# Binder substitutions at a helix and loop site of a DUF7007 protein

A surface that mixes exposed hydrophobic side chains with long, charged ones poses a chemical problem: a binder must cover the former while leaving the latter solvated or paired. Here that surface belongs to a DUF7007 domain-containing protein from Oscillospiraceae, and its partner is a 90-residue minibinder. All structures and binding effects described are computed; none is measured.

Target sequence: MNWNMILPPETSPWGSVQYCEKVASGIFSVSTASHGGIMVYSELSPLFLPTAWNCGFSFSGWRCFEEDCDAPIVIRELLDRGVLCAPHGMSRAEYEHTIDQSIQHHHPKYWNARVRHEVRVHAAIKRAEEKFR

Starting binder: KLKLKELSKEDKEIIIKGYEAYEKVKAYISYNFKSHDKEKEKLIMAGFEILGKKAGIDISKLETDEAPEYFVIFATGLEIVYEQILKEQQ

Predicted complex (target, then binder):
């Protein structure tokens, strides 16, 4: 599948789409009259930690992450991949602090899984350095 | 520990192409080594195979539940060896 050809969602689980912004290939920020969130094309699930993906819900070929509580999960995953930058007027550290505090409060299971994942990544990097450097 | 002189010219070329392909897709490649770009996926895997053979790391681990860890080992190794090859050529 060519992810650059994924079109924005035409419908949302939060009502009629009033505003839609592409965040990354296949990932869209959606606003409705009263709500919104981030919609991730369902075939992108392998790009997410399973615990992150599980924080969303499925809607018509998309994995949806409600604004405020769930959307920070997607933002953290994209920050870890280097796909996102902090918004204008905010340092990366301030942005990450805000996002991570929300995640730790609303999704401690994901946060703990991510911490364990990062420990394993660090150990794997050390193993690679011992073999190749 | 892998030694750079143990790599043939052909092996070095494969590693270079593998790392360059990895750099182009790394933000979008999954921990199970899947992407939409199958040509780059092949180049990356060819580099991993050379690293596994030369460093004694079992490449079949990429087909197991240990794949995320081994992907990091191989991708990191690919970057390390690529940088060494570039140094050698200067």
């Amino acid at each position: 599948m060519n992810w650059n050809m994924i079109l924005p969602p035409e419908t949302s689980p939060w009502g009629s789409v009033q505003y839609c912004e592409k965040v990354a290939s296949g990932i869209f920020s959606v606003s409705t009259a009263s709500h919104g969130g981030i919609m991730v094309y369902s075939e992108l699930s392998p790009l997410f930690l399973p615990t992150a993906w599980n924080c969303g819900f499925s809607f018509s070929g998309w994995r949806c992450f409600e604004e405020d509580c769930d959307a920070p999960i997607v933002i953290r995953e994209l920050l870890d991949r280097g796909v996102l930058c902090a918004p204008h007027g905010m340092s990366r550290a301030e942005y990450e602090h805000t996002i991570d505090q929300s995640i730790q409060h609303h999704h401690p299971k994901y946060w703990n899984a991510r911490v364990r994942h990062e420990v394993r990544v660090h150990a794997a990097i050390k193993r690679a350095e011992e073999k190749f450097r | 520990k892998l030694k750079l002189k143990e790599l043939s010219k052909e092996d070095k070329e494969i590693i270079i192409k593998g790392y360059e392909a990895y750099e182009k897709v790394k933000a979008y490649i999954s921990y199970n080594f899947k992407s939409h770009d199958k040509e780059k996926e092949k180049l990356i895997m060819a580099g991993f195979e050379i690293l596994g053979k030369k460093a004694g790391i079992d490449i079949s681990k990429l087909e197991t539940d240990e794949a995320p860890e081994y992907f990091v080992i191989f991708a990191t190794g690919l970057e390390i060896v690529y940088e060494q090859i570039l140094k050698e050529q200067q």

Each mutant is made from, and compared with, the baseline, the best design up to that point. Substituted residues always belong to the binder, and the partners named for them to the target.

## Helix 4 and the neighbouring loop

N32M replaces a loop residue that grazes Pro46, and T76L a helix 4 residue resting on Ile125 and Ala128. The mutant is predicted to underperform the baseline. Leu76 keeps the same partners, while Met32 finds no lasting one. Backbone hydrogen bonds from binder Ala27 and Ile29 to target Arg81 disappear, suggesting a displaced loop.

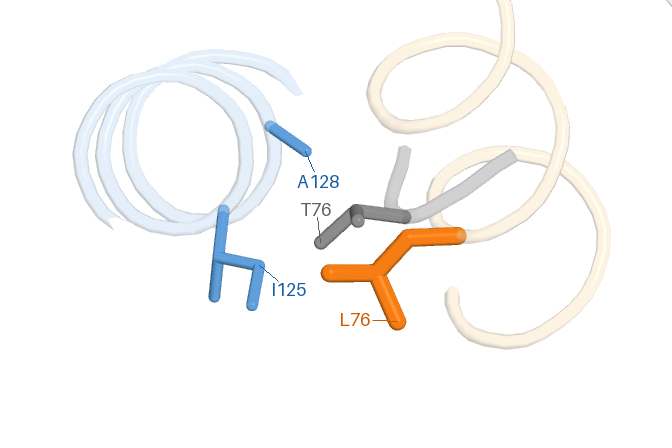
T76L beside target Ile125 and Ala128, with the old side chain gray, the new one orange and target residues blue. Each close-up shows one of several predicted models, with close polar atoms joined by dashes; the text follows the consensus of the predictions, so the two can differ.

G77V and I80Y alter helix 4, where Gly77 skims Ala128 and Phe132, and Ile80 lies against Glu129, Phe132 and Arg133. This mutant is predicted to be a far worse binder than the baseline. It cannot be docked reliably, but both substitutions add bulk, which may hold the helices apart.

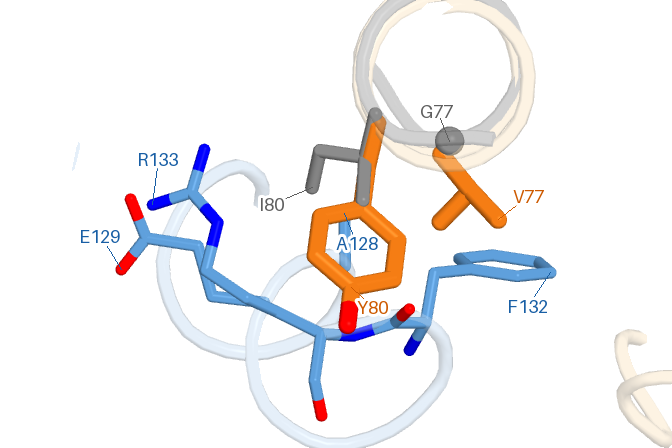
I80Y and G77V, overlaid on the baseline pose, with target Ala128, Glu129, Phe132 and Arg133.

I29G changes a loop residue whose backbone bonds to Arg81, and I73E a helix 4 residue touching Ala124, Arg127 and Ala128. The modelled interface is less stable. Glu73 adds salt bridges to Arg127 and Lys131, but the binder loop loses its bonds to Arg81. The new ion pairs may not repay a looser loop or the cost of partly burying a carboxylate.

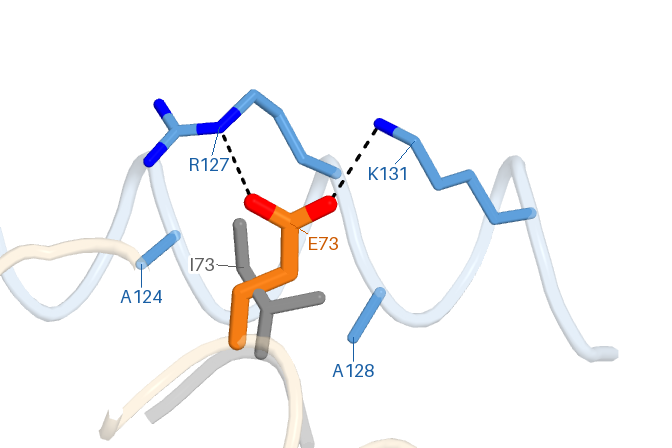
I73E with target Ala124, Arg127, Ala128 and Lys131.

## Helix 2 and the chain termini

L51E replaces a helix 2 contact with Phe132, and E69V a helix 4 residue salt-bridged to Arg127. With these swapped in, the binder is expected to be much weaker. Its placement becomes uncertain. A charge beside an aromatic ring and the removal of an acid near arginines are both plausible causes.

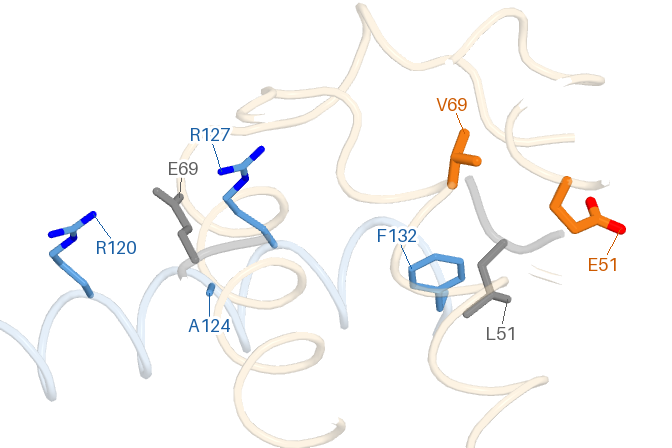
L51E and E69V, overlaid on the baseline pose, with target Arg120, Arg127 and Phe132.

L2Y and L51Y replace leucines that both touch Phe132; Leu2, near the binder's N-terminus, also bonds backbone to backbone with Lys131. Predicted affinity sinks far below the baseline. No dependable complex emerges, perhaps because the tyrosines are too large or polar for the space around Phe132.

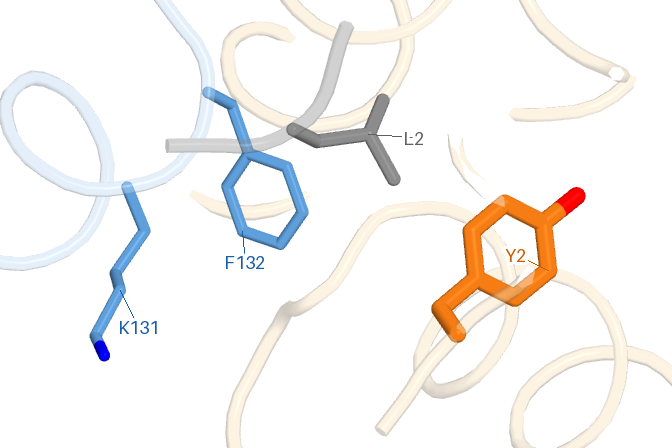
L2Y, overlaid on the baseline pose, with target Lys131 and Phe132.

A27P changes a loop residue whose backbone bonds to Arg81, and Q84K a helix 4 residue hydrogen-bonded to the Phe132 backbone. Bearing these substitutions, the binder has essentially unchanged predicted strength, and the baseline stays. Both bonds survive, and Lys84 also reaches Arg133. Proline retains a backbone carbonyl and lysine can donate a hydrogen bond, which may explain the tolerance.

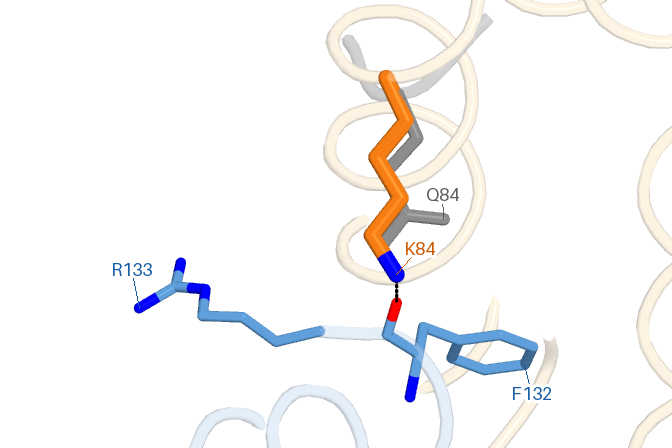
Q84K with target Phe132 and Arg133.

## The loop facing Arg81

A27Y revisits the residue bonded to Arg81, while Y70W replaces a helix 4 hydrogen bond partner of Arg127. The mutant is computed to underperform the baseline. Tyr27 leans on Arg81 and Val83, but the loop's backbone bonds vanish. Trp70 only brushes Arg127, and binder Glu69 loses its salt bridge there. Extra aromatic surface seems a poor exchange for these polar contacts.

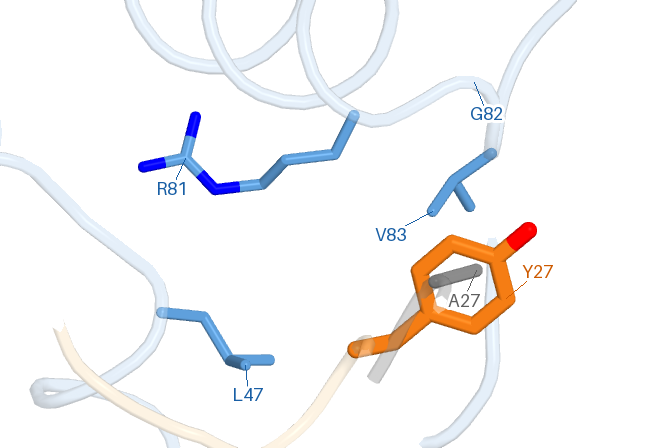
A27Y with target Leu47, Arg81 and Val83.

L2F changes the leucine touching Lys131 and Phe132, and Y31F a loop tyrosine that contacts Leu49 and hydrogen-bonds to His117. The result is a worse predicted binder. Phe2 keeps Phe132 but loses the backbone bond to Lys131. Phe31, lacking the hydroxyl, only rests against His117, and the loop again releases Arg81. Either end of the interface could be responsible.

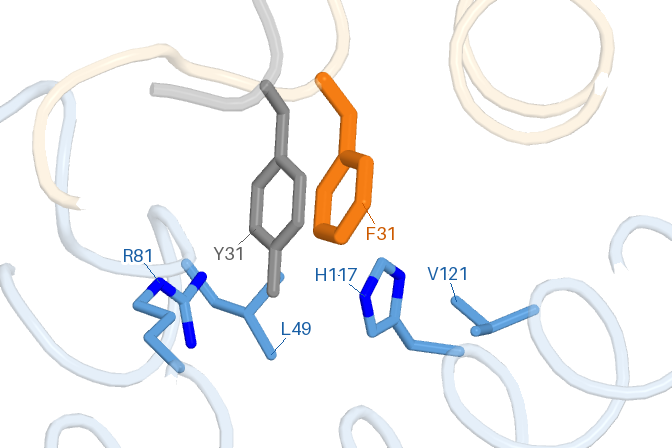
Y31F with target Leu49, Arg81 and His117.

K1M replaces the first residue, which touches Arg133 and bonds to its backbone, and Y28Q a loop residue loosely near Trp3, Leu47, Arg81 and Val83. The interface is predicted to be about as stable as before, and neither substitution is kept. Met1 still touches Arg133 without the bond, and Gln28 settles against Trp3. Neither original side chain appears essential here.

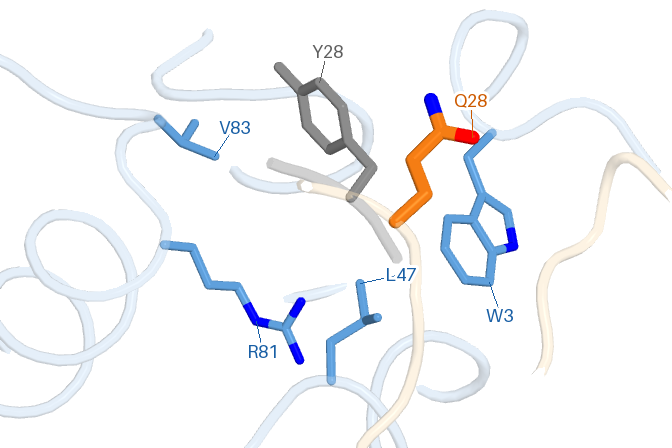
Y28Q with target Trp3, Leu47, Arg81 and Val83.

## The target's last helix and its flanks

V72Y and G77L alter helix 4, where Val72 meets Val121 and Ala124, and Gly77 lies near Ala128 and Phe132. The binder ends up much weaker in the prediction. No reliable arrangement is found. As with the earlier mutant containing G77V, crowding between the helices is a likely cause, though position 77 is never changed alone.

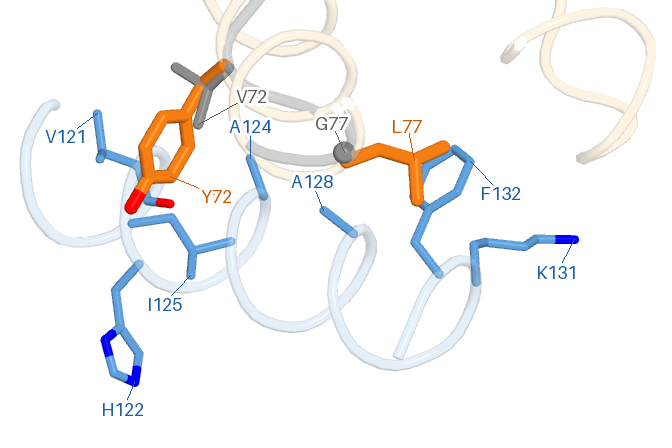
V72Y and G77L, overlaid on the baseline pose, with target Val121, Ala124, Ile125, Ala128 and Phe132.

S30G changes a loop residue touching Pro46, and A55L a helix 2 residue touching Phe132. Predicted affinity rises above the baseline, and both substitutions are carried forward. Leu55 spans Lys131 and Phe132, plausibly covering more nonpolar surface. Gly30 makes only glancing contacts but may let the loop settle, since binder Tyr31 now bonds to the Pro46 backbone. Binder Glu69 also switches from Arg127 to Arg120. The two contributions cannot be separated.

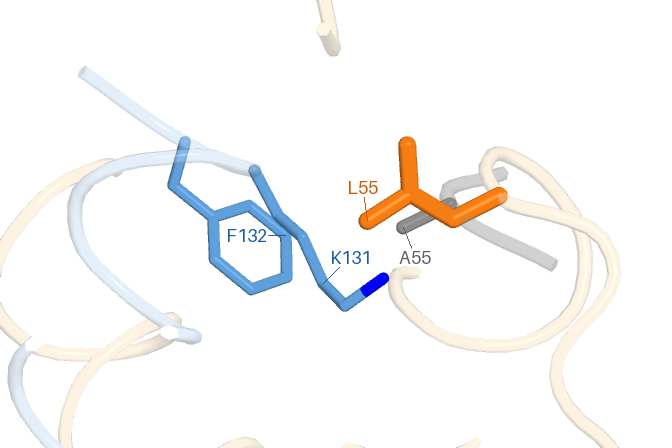
A55L with target Lys131 and Phe132.

Y31S shortens the tyrosine, which now lies along Leu47, Phe48, Leu49 and His117, while G52A changes a helix 2 residue without steady target contact. The mutant is predicted to bind less strongly. Ser31 retains only the backbone bond to Pro46, and Ala52 gains no partner, so loss of the ring's packing is the likelier cause.

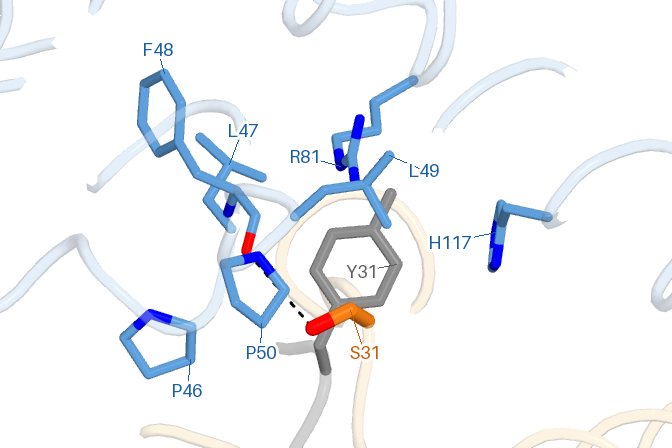
Y31S with target Pro46, Leu47, Phe48, Leu49 and His117.

## Around Arg120 and Lys131

K26T changes a loop residue that grazes Arg81, and E69R the glutamate paired with Arg120. The mutant is predicted to underperform the baseline by a wide margin. Its docking is unresolved, but an arginine facing Arg120 and Arg127 would be expected to meet repulsion.

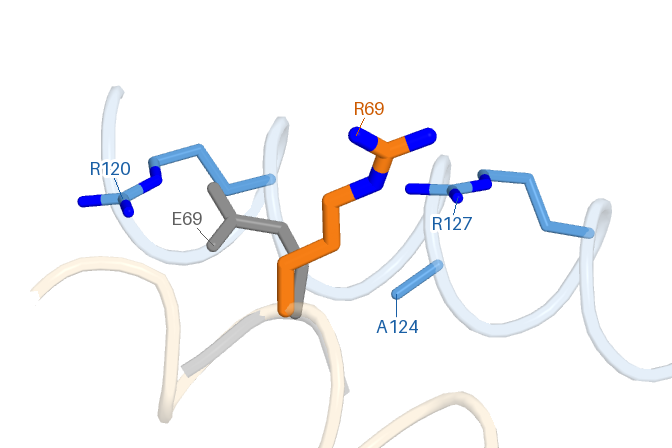
E69R, overlaid on the baseline pose, with target Arg120, Ala124 and Arg127.

I57E replaces a loop residue resting on Lys131, and E69D shortens the acid paired with Arg120. This mutant is a better predicted binder and becomes the baseline. Glu57 forms a salt bridge with Lys131, while Asp69 keeps the Arg120 bridge and also nestles against that side chain. Added charge complementarity and a shorter, less mobile acid may both help.

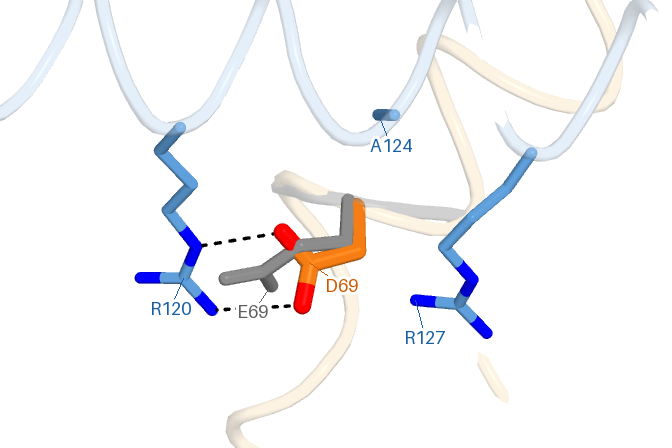
E69D with target Arg120, Ala124 and Arg127.

E66I replaces a helix 4 residue at the fringe of Arg120, and D69Q that arginine's salt bridge partner. The modelled interface is far less stable. Ile66 has no persistent contact, Gln69 makes only faint ones, and the binder loop loses its bonds to Arg81. Removing both negative charges probably deprives this end of helix 4 of its anchor.

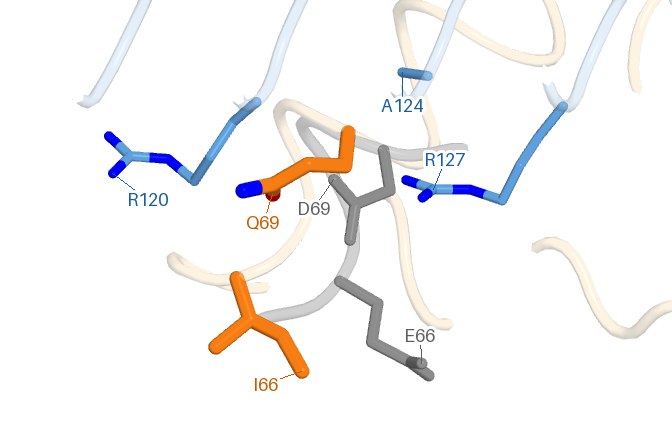
D69Q and E66I with target Arg120, Ala124 and Arg127.

A27P again changes the residue bonded to Arg81, and D69E lengthens the acid paired with Arg120. Together they give a much weaker predicted binder. Pro27 keeps its bond, but Glu69 loses the salt bridge and merely skims Ala124. Proline was tolerated earlier, which points toward position 69. Yet glutamate reached Arg120 in the previous baseline, so the contacts do not fully explain the size of the drop.

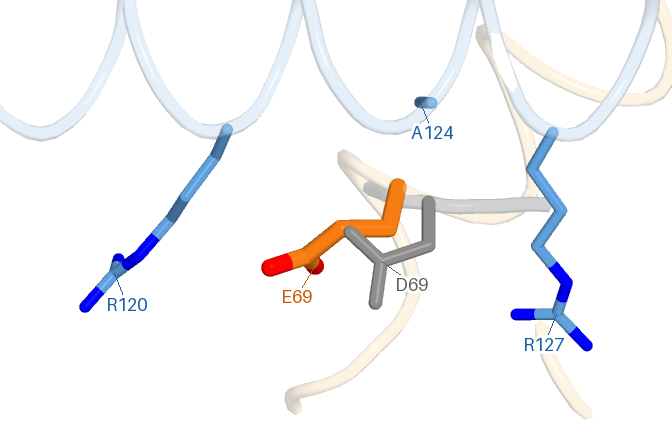
D69E with target Arg120, Ala124 and Arg127.

E57K reverses the charge paired with Lys131, and Q84L replaces the glutamine bonded to the Phe132 backbone. Computed affinity falls below the baseline. Lys57 has no lasting partner, plausibly because like charges repel, and Leu84, whose side chain cannot hydrogen-bond, only grazes Phe132.

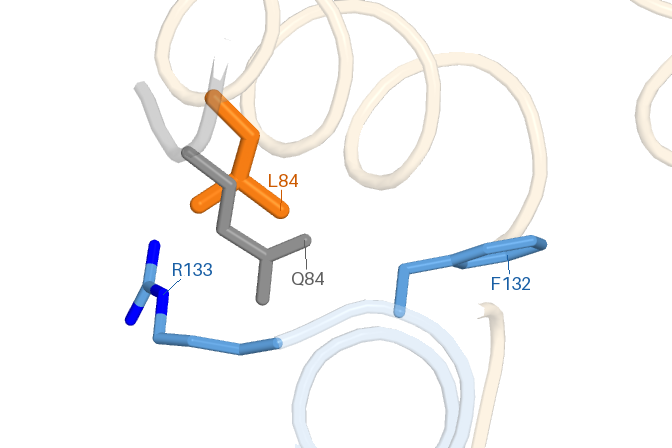
Q84L with target Phe132 and Arg133.

## What the predictions favor

The best design carries S30G, A55L, I57E and E69D. It has a confidently modelled interface and is predicted to bind far better than the starting binder.

Final binder: KLKLKELSKEDKEIIIKGYEAYEKVKAYIGYNFKSHDKEKEKLIMAGFEILGKKLGEDISKLETDEAPDYFVIFATGLEIVYEQILKEQQ

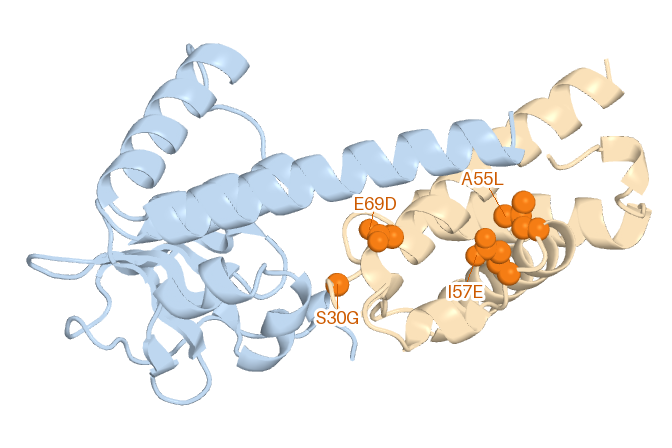
The final complex, with the target pale blue, the binder pale orange and side chains that differ from the start as orange spheres.

Because every mutant pairs two substitutions, preferences at single positions remain inferences. The predictions favor aliphatic side chains around target Phe132, supplied by binder Leu2, Leu51, Leu55, Ile80 and Val81. Along target Val121 to Ala128, they favor the compact face of binder Val72, Ile73, Thr76 and Gly77. Acids suit the margins, with binder Asp69 at target Arg120 and binder Glu57 at target Lys131.

In the binder loop, the models favor tyrosine at position 31, against target Leu47 to Leu49 and His117, together with glycine at 30 and intact backbone bonds from positions 27 and 29 to target Arg81. Binder position 84 appears to need a hydrogen bond donor, such as glutamine or lysine, for the target's Phe132 backbone.

The predictions argue against added bulk between the helices, aromatic replacements for binder Leu2 and Leu51, acids within the hydrophobic contact, positive charge at binder positions 57 or 69, and loss of the acid at 69.